# A nanobody against a DUF6148 family protein

The target was a DUF6148 family protein from Bacillales.

Target sequence: MSNIKNELVDAQEMLKLWRDAEKNLASGRVKSYAVGSRNLTYLDLKEITERITYWENKVKKLKILASGRQIRRAKRFIPRDL

Starting nanobody, numbered sequentially along the chain: QVQLQESGGGTVQPGGSLKLSCSAAPEYASRLSNAGWFRQAPGQEREFVAGIRLISGRTYYADSVKGRFTISRDNAMNAVYLQMNSVKAEDTAVYYCAASENLNFSPSPEGWDYWGQGTQVTVSS

Folding the sequences together gives this model.
């Protein structure tokens, strides 16, 4: 199995966790939000935004890598007009 | 500076079990992204054993320990554990707890910022 696909799933998981934290804290719905070992508050919104940016860029990079590999594999397995 | 405290080392018979623990002071726990275990036998380089992303709980294992060792966390205690089952003579080593602020996960020792002093595990009959 491709390590790139596993890395992509992992990165998407991390991105979702940080986006959920931002949504709940920034909206004012909660005063604190637990994620893993962290108990986050609105004082952490700068860090949360920085983590979202990091994981968005990583997901974007991994999607490009996965797409390139898929294009190469598809070209090898898809017959051209013979 | 983050201080990591290991415990649980000792002597165990082949096929036996042992549980290692690692904790960090609460004021530093929020900065850590990853925790893990490395080991070093005499004359060998320090090698990755197991790791965990503290936010998601996703785990990683060296091939030599897959199916035998389990890494876990206790968020309330700011602690990470290594459950060692079906131990073999080749598991004899000093085991180091490690932690990282890096957002990437790396099995290389260079990717880890903080280290415990180590705890000896000896597998012998």
């Amino acid at each position: 199995m491709s390590n790139i696909k596993n890395e992509l799933v992992d990165a998407q998981e991390m991105l979702k966790l940080w986006r959920d934290a931002e949504k709940n804290l920034a909206s004012g719905r909660v005063k604190s939000y637990a994620v893993g070992s962290r108990n986050l508050t609105y004082l952490d919104l700068k860090e949360i935004t920085e983590r979202i940016t990091y994981w968005e860029n990583k997901v974007k990079k991994l999607k490009i890598l996965a797409s390139g590999r898929q294009i190469r594999r598809a070209k090898r397995f898809i017959p051209r007009d013979l | 500076q983050v201080q990591l405290q290991e415990s649980g080392g000792g002597t165990v018979q082949p096929g036996g079990s042992l549980k290692l623990s690692c904790s960090a002071a609460p004021e530093y726990a929020s900065r850590l992204s990853n925790a893990g275990w490395f080991r070093q036998a005499p004359g060998q380089e320090r090698e990755f054993v197991a790791g965990i992303r503290l936010i998601s709980g996703r785990t990683y294992y060296a091939d030599s320990v897959k199916g035998r060792f389990t890494i876990s966390r206790d968020n309330a205690m700011n602690a990470v554990y290594l459950q060692m089952n079906s131990v073999k003579a080749e598991d004899t080593a000093v085991y180091y707890c490690a932690a990282s602020e890096n957002l990437n996960f790396s099995p290389s020792p260079e990717g880890w910022d903080y280290w415990g002093q180590g705890t000896q595990v000896t597998v012998s009959s």

The structures and binding outcomes here were computational predictions, not measurements, so experiments might show something different.

## CDR2 and the target's acidic patch

The first variant, R53M, ranked far lower than the starting design. Arg53, in the binder's CDR2, had formed a salt bridge with target Asp10 and packed against Asp10 and Met14. With methionine, the model could no longer place the nanobody reliably. Methionine is long and flexible like arginine but uncharged, so the loss of the pairing with Asp10 was a likely cause.

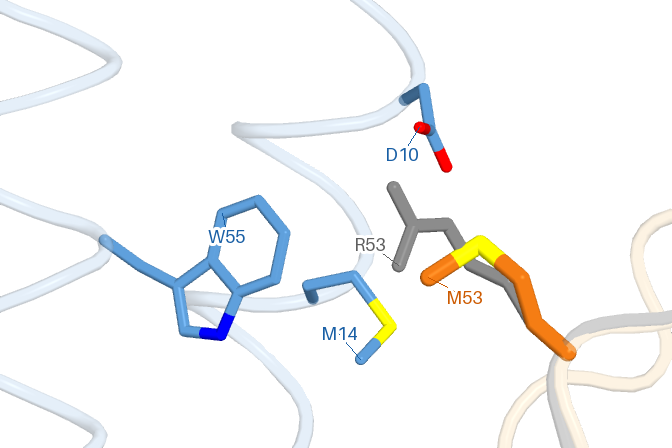
R53M overlaid on the earlier design's pose near Asp10, Met14 and Trp55, with the old side chain gray, the new one orange and target residues blue. Only one of the repeated predictions is pictured each time, with dashes for its possible hydrogen bonds; the discussion ignores those that don't recur across predictions.

R58S, also in CDR2, was predicted to diminish binding sharply. Binder Arg58 had lain against target Asp10 and made a salt bridge with Glu13, whereas the serine variant had no dependable binding geometry. The substitution removed both charge and bulk, and serine was probably too short to cover this part of the target helix.

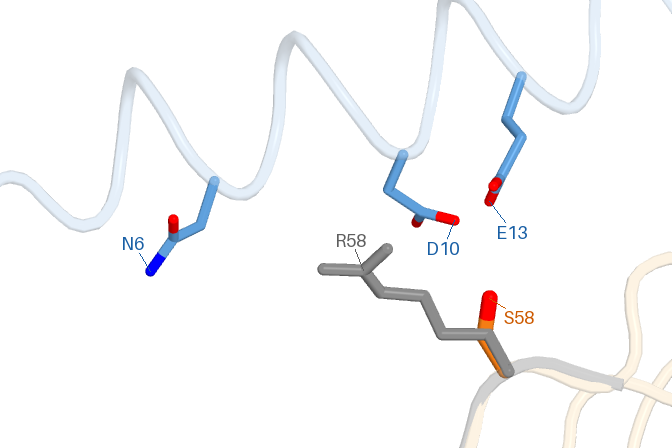
R58S overlaid on the earlier design's pose, with target Asn6, Asp10 and Glu13.

## CDR3 and the helix bearing Tyr54

L103I was far inferior by the score. Leu103, in the binder's CDR3, had packed against target Arg51 and Tyr54, but its isomer left the complex poorly defined. The two residues are equally large and similarly hydrophobic, which pointed to shape: isoleucine branches at the beta carbon, next to the backbone, while leucine branches one carbon farther out.

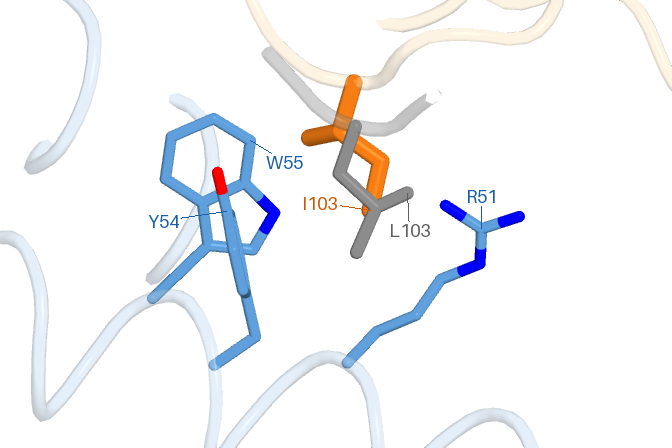
L103I beside target Arg51, Tyr54 and Trp55.

At the neighboring position, N104W ranked much lower than the incumbent, the best design so far. Binder Asn104 had hydrogen-bonded to target Tyr54 and Lys58, and no trustworthy arrangement emerged with tryptophan. The large indole lacks an oxygen to accept a hydrogen bond from lysine, and it may also have crowded the site.

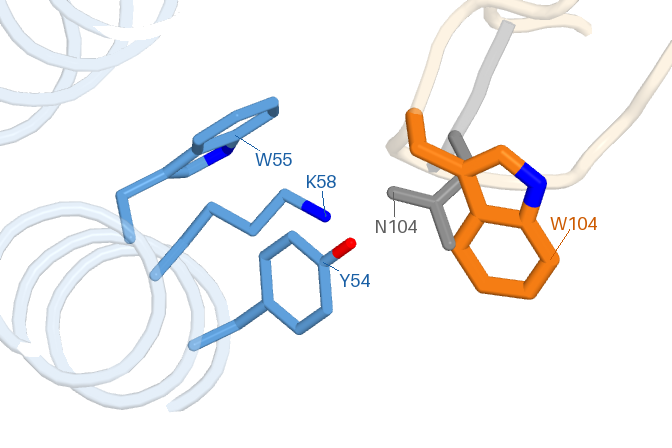
N104W with target Tyr54, Trp55 and Lys58.

L103V was predicted to diminish binding greatly. The packing of binder Leu103 on target Arg51 and Tyr54 gave way to an uncertain placement of the whole nanobody. Valine is beta-branched like isoleucine and smaller still, which strengthened the inference that this spot needed leucine's reach and shape as well as its hydrophobicity.

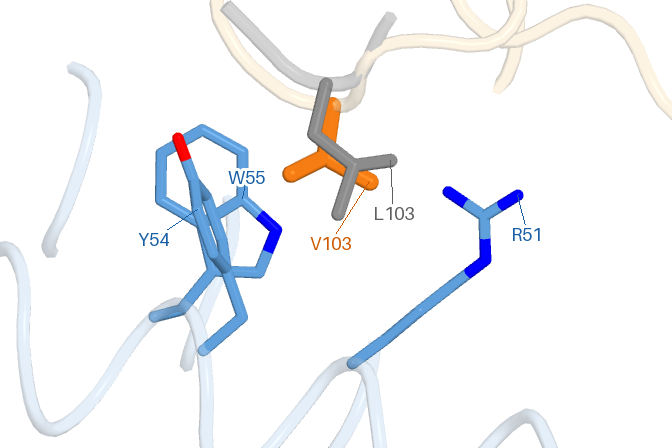
L103V near target Arg51, Tyr54 and Trp55.

## Around the target's strands and Met14

S30I, in CDR1, ranked lower than the incumbent. Binder Ser30 had rested against target Arg38 and hydrogen-bonded to it through the backbone; the variant could not be positioned with confidence. A backbone bond does not require serine, so the branched, nonpolar isoleucine may instead have disturbed the loop or suited its polar surroundings poorly.

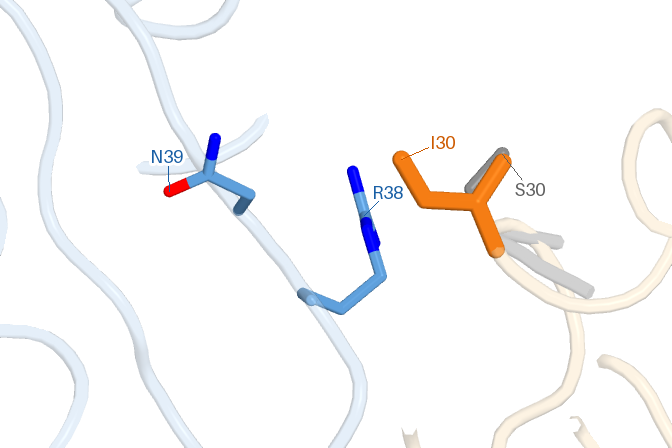
S30I overlaid on the earlier design's pose, with target Arg38 and Asn39.

By the score, L54F was greatly inferior. Leu54, in the binder's CDR2, had only grazed the target loop at Gly36 and Ser37, yet phenylalanine left the model unsure how the proteins met. Such light contacts did not explain so large a loss, although a rigid ring might have lacked room there.

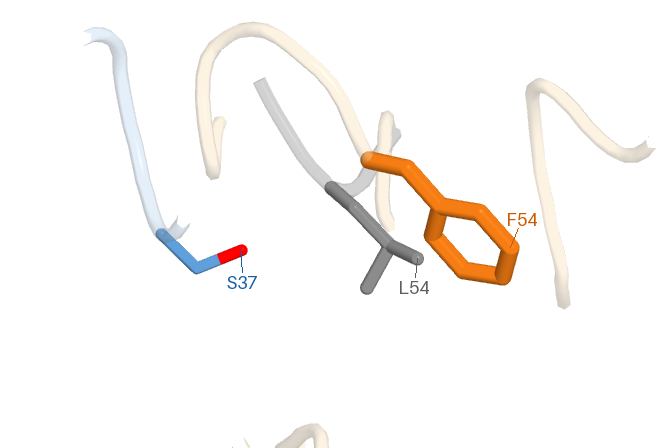
L54F next to target Ser37.

I55L was predicted to boost binding and became the incumbent. Binder Ile55 had packed against target Met14 and Val35. Leu55 kept those contacts and also reached Trp18 and Arg38, spanning a largely hydrophobic patch shared by a helix and the strands. Moving the branch outward apparently let a side chain of the same size fit this surface more fully. The preference for leucine over isoleucine echoed binder position 103.

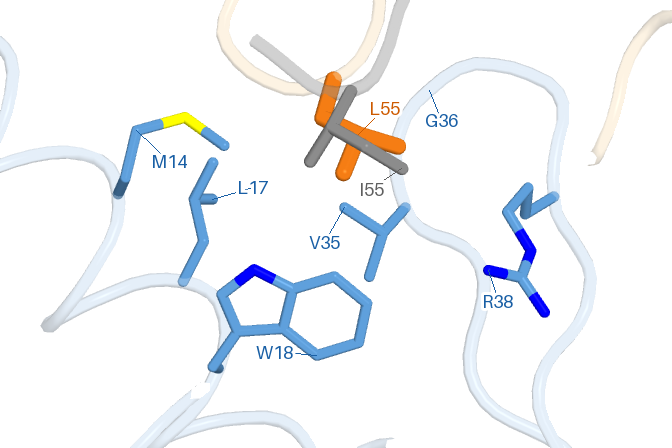
I55L among target Met14, Leu17, Trp18, Val35, Gly36 and Arg38.

## Polar and packing contacts across the loops

L103R, made on the design carrying Leu55, ranked far lower. Binder Leu103 had still been lying against target Arg51 and Tyr54, and arginine yielded no reliable complex. Beyond abandoning leucine's compact nonpolar shape, the substitution would have put a positive charge near Arg51, which plausibly added repulsion.

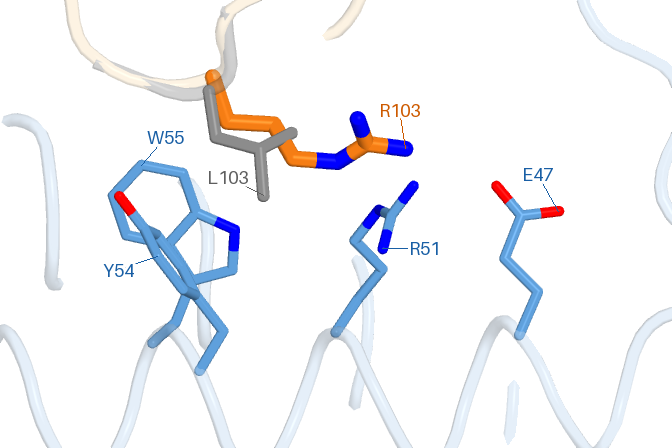
L103R overlaid on the earlier design's pose, with target Glu47, Arg51, Tyr54 and Trp55.

N104E ranked about level with the incumbent and was not carried forward. Binder Glu104 retained the hydrogen bond to target Tyr54 and replaced asparagine's hydrogen bond to Lys58 with a salt bridge. Either polar residue seemed able to satisfy these partners. A salt bridge need not outperform a neutral hydrogen bond, because charged groups pay more to shed their water.

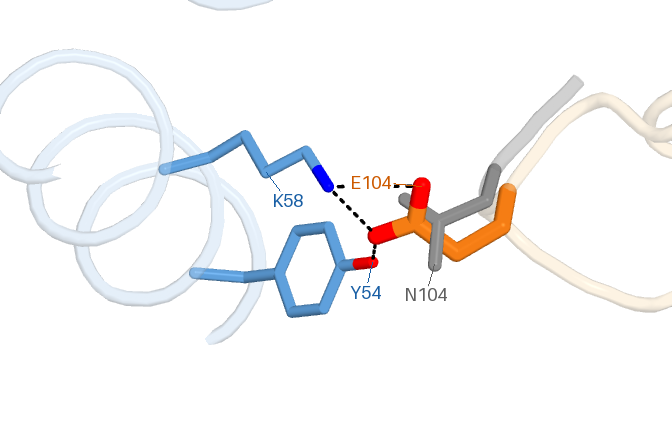
N104E alongside target Tyr54 and Lys58.

S56T was predicted to diminish binding severely. Ser56, in the binder's CDR2, had made only glancing contact with target Met14 and Leu17, but with threonine the model found no convincing way to seat the nanobody. The contacts offered little explanation. Threonine keeps the hydroxyl and adds a methyl group, which might have crowded the target or strained the loop next to binder Leu55.

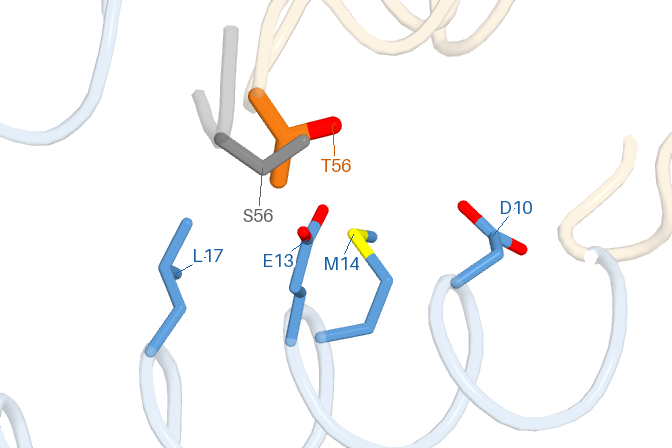
S56T near target Asp10, Glu13, Met14 and Leu17.

N104F proved far inferior by the score. In place of the hydrogen bonds from binder Asn104 to target Tyr54 and Lys58, there was no well-defined interface to inspect. Both aromatic substitutions had now fared badly where glutamate was tolerated, suggesting that the position needed a slender polar side chain able to accept hydrogen bonds.

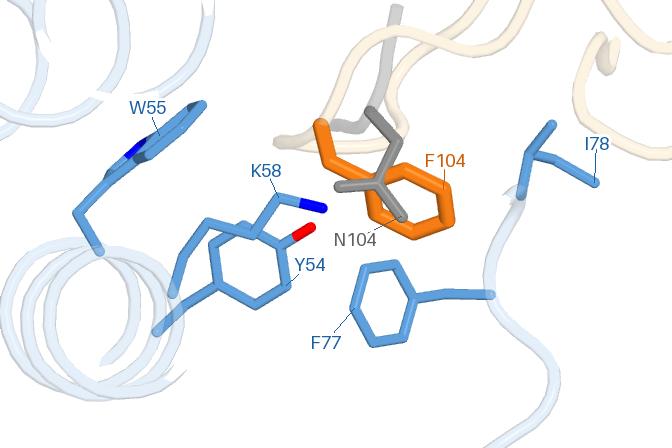
N104F with target Tyr54, Trp55, Lys58, Phe77 and Ile78.

S30R left predicted binding essentially unchanged, so the incumbent stayed. Binder Ser30 had packed against target Arg38, and Arg30 did too, while bringing like charges close together. A flexible arginine can turn its charged tip toward water, which may have limited the penalty. Its acceptance also suggested that size alone had not been isoleucine's problem here.

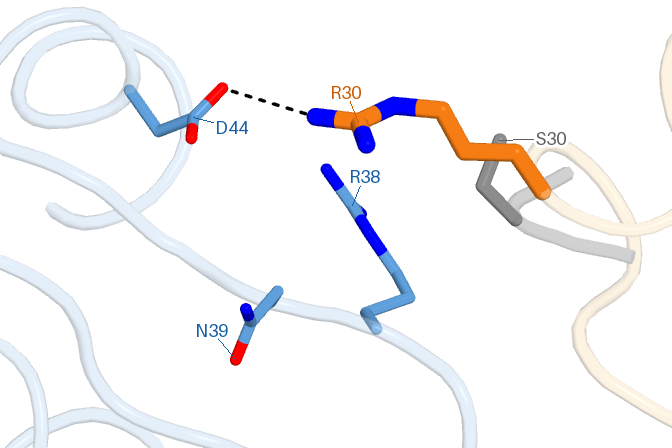
S30R beside target Arg38, Asn39 and Asp44.

Y60S ranked far below the incumbent. Tyr60, in the binder's CDR2, had hydrogen-bonded to target Asp10, and the serine variant's placement was unreliable. Both side chains carry a hydroxyl, but tyrosine holds it much farther from the backbone, so serine probably could not span the gap. Together with R53M, this marked Asp10 as a likely anchor for the interface.

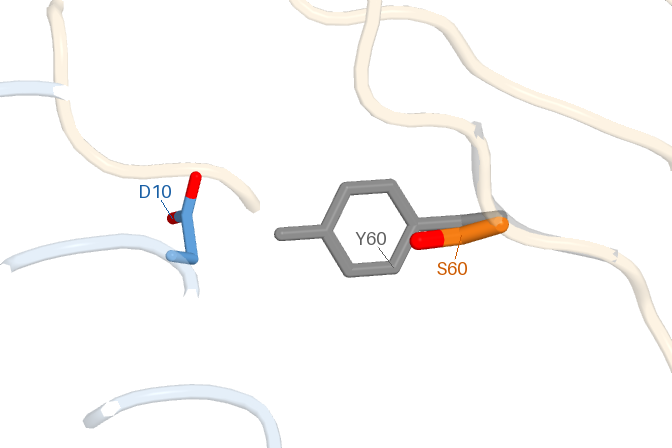
Y60S overlaid on the earlier design's pose, with target Asp10.

## CDR1 and target Arg51

S33E ranked higher and was adopted, joining Leu55 in the incumbent. Ser33, in the binder's CDR1, had made no consistent contact with the target, and Glu33 only brushed Arg51. That slight contact did not by itself account for the gain. Attraction between opposite charges was a reasonable guess, since it can act at a distance, but no salt bridge was seen.

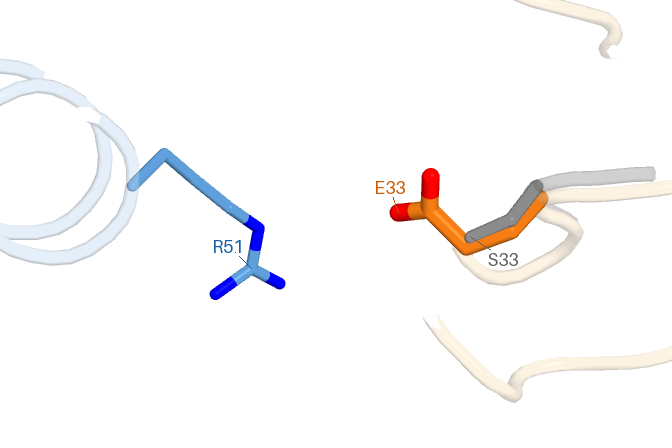
S33E near target Arg51.

## The helix bearing Asp10

R58F was superior by the score and became the incumbent, with Glu33 and Leu55 retained. Binder Arg58 had by then been packing against target Val9 and Asp10 while forming its salt bridge with Glu13. Phe58 gave up that bridge and lay across Asn6, Val9 and Asp10. Nearby, binder Tyr60 gained packing on Asp10, and binder Arg53 stopped packing on that residue while keeping its salt bridge.

Read alongside R58S, this suggested that position 58 depended more on covering the helix than on charge. Serine and phenylalanine both gave up the pairing with Glu13, but only phenylalanine offered a broad surface in return.

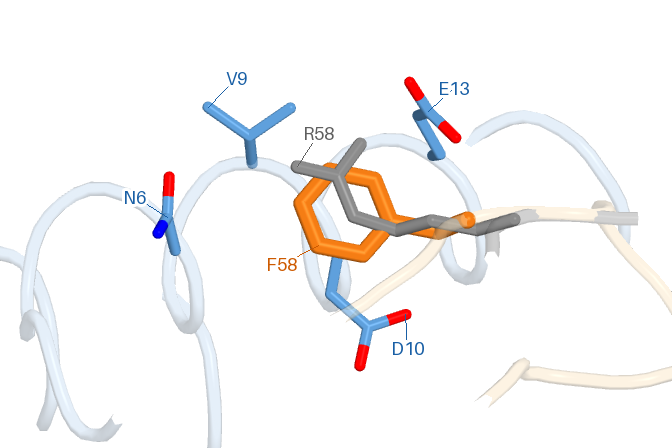
R58F with target Asn6, Val9, Asp10 and Glu13.

## CDR1 and CDR3 side chains

S30R, tried again on this incumbent, ranked about the same and was set aside. Binder Ser30 now made only marginal contact with target Arg38, and the same held for Arg30. The position appeared to sit at the rim of the interface, where a flexible polar side chain made little difference.

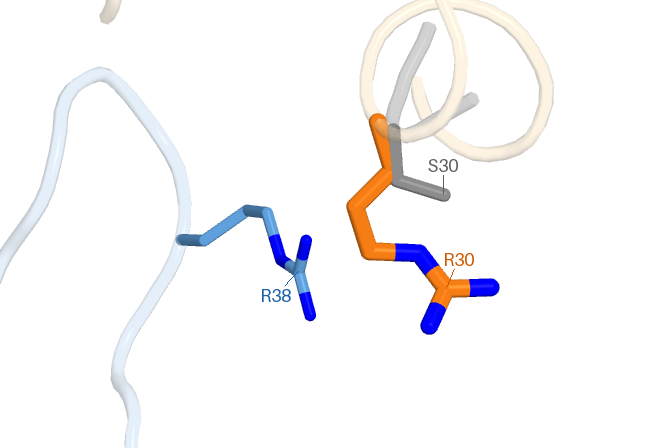
S30R close to target Arg38.

Repeating L103R in this background was predicted to diminish binding drastically. Binder Leu103 had kept its packing on target Arg51 and Tyr54, and arginine again left the docking unresolved. The gains elsewhere had not rescued it, consistent with a local mismatch of shape and charge.

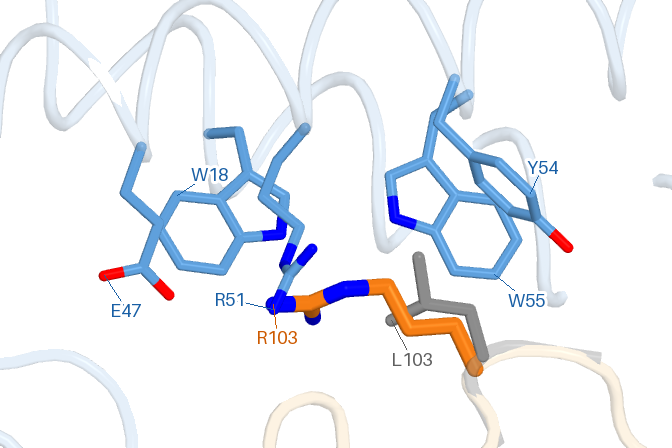
L103R overlaid on the earlier design's pose, with target Trp18, Glu47, Arg51, Tyr54 and Trp55.

S106D, in the binder's CDR3, was on a par with the incumbent by the score and was not kept. Neither serine nor aspartate made lasting contact with the target, so the added charge presumably had no partner to attract or repel.

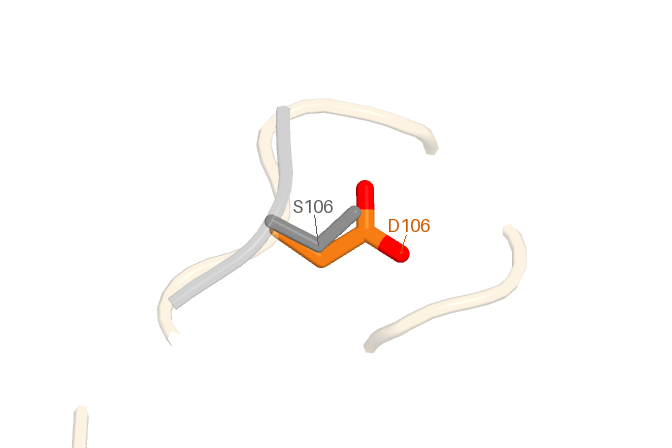
S106D, with no target residue near enough to be drawn.

## What the target wanted from a binder

The best design overall carried S33E, I55L and R58F. It ranked far higher than the starting nanobody, and its interface was predicted with confidence.

Final sequence: QVQLQESGGGTVQPGGSLKLSCSAAPEYASRLENAGWFRQAPGQEREFVAGIRLLSGFTYYADSVKGRFTISRDNAMNAVYLQMNSVKAEDTAVYYCAASENLNFSPSPEGWDYWGQGTQVTVSS

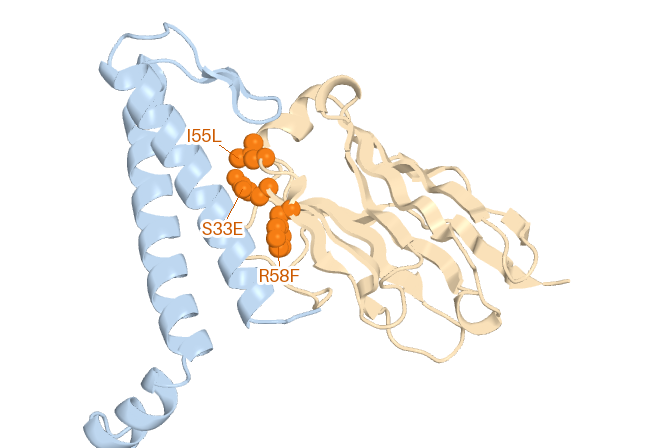
The final complex, with the target pale blue, the binder pale orange and the side chains that differ from the start as orange spheres.

The predictions favored a CDR2 that combined polar anchoring with close packing. Binder Arg53 supplied a salt bridge to target Asp10 and packed on Met14 and Trp55, while binder Tyr60 reached Asp10 with a hydrogen bond. Position 58 did best with an aromatic ring over target Asn6, Val9 and Asp10, and position 55 with leucine against Met14, Trp18, Val35 and Arg38.

In CDR3, the model preferred leucine at 103 against target Arg51 and Tyr54, and a polar acceptor, asparagine or glutamate, at 104 near Tyr54 and Lys58. In CDR1, it favored glutamate at 33, near target Arg51, for reasons that remained uncertain. Binder Phe48 and Pro107 also packed on target Met1, and binder Asn75 on Gly36 and Ser37, but these positions were never varied.

On the binder, the predictions argued against removing the charge at 53, shrinking 58 or 60 to serine, placing aromatics at 104, and using beta-branched residues or arginine at 103. Light contact did not guarantee freedom to substitute: phenylalanine at 54 and threonine at 56 were both heavily penalized. Isoleucine at 30 was also disfavored, whereas arginine at 30 and aspartate at 106 were tolerated without predicted benefit.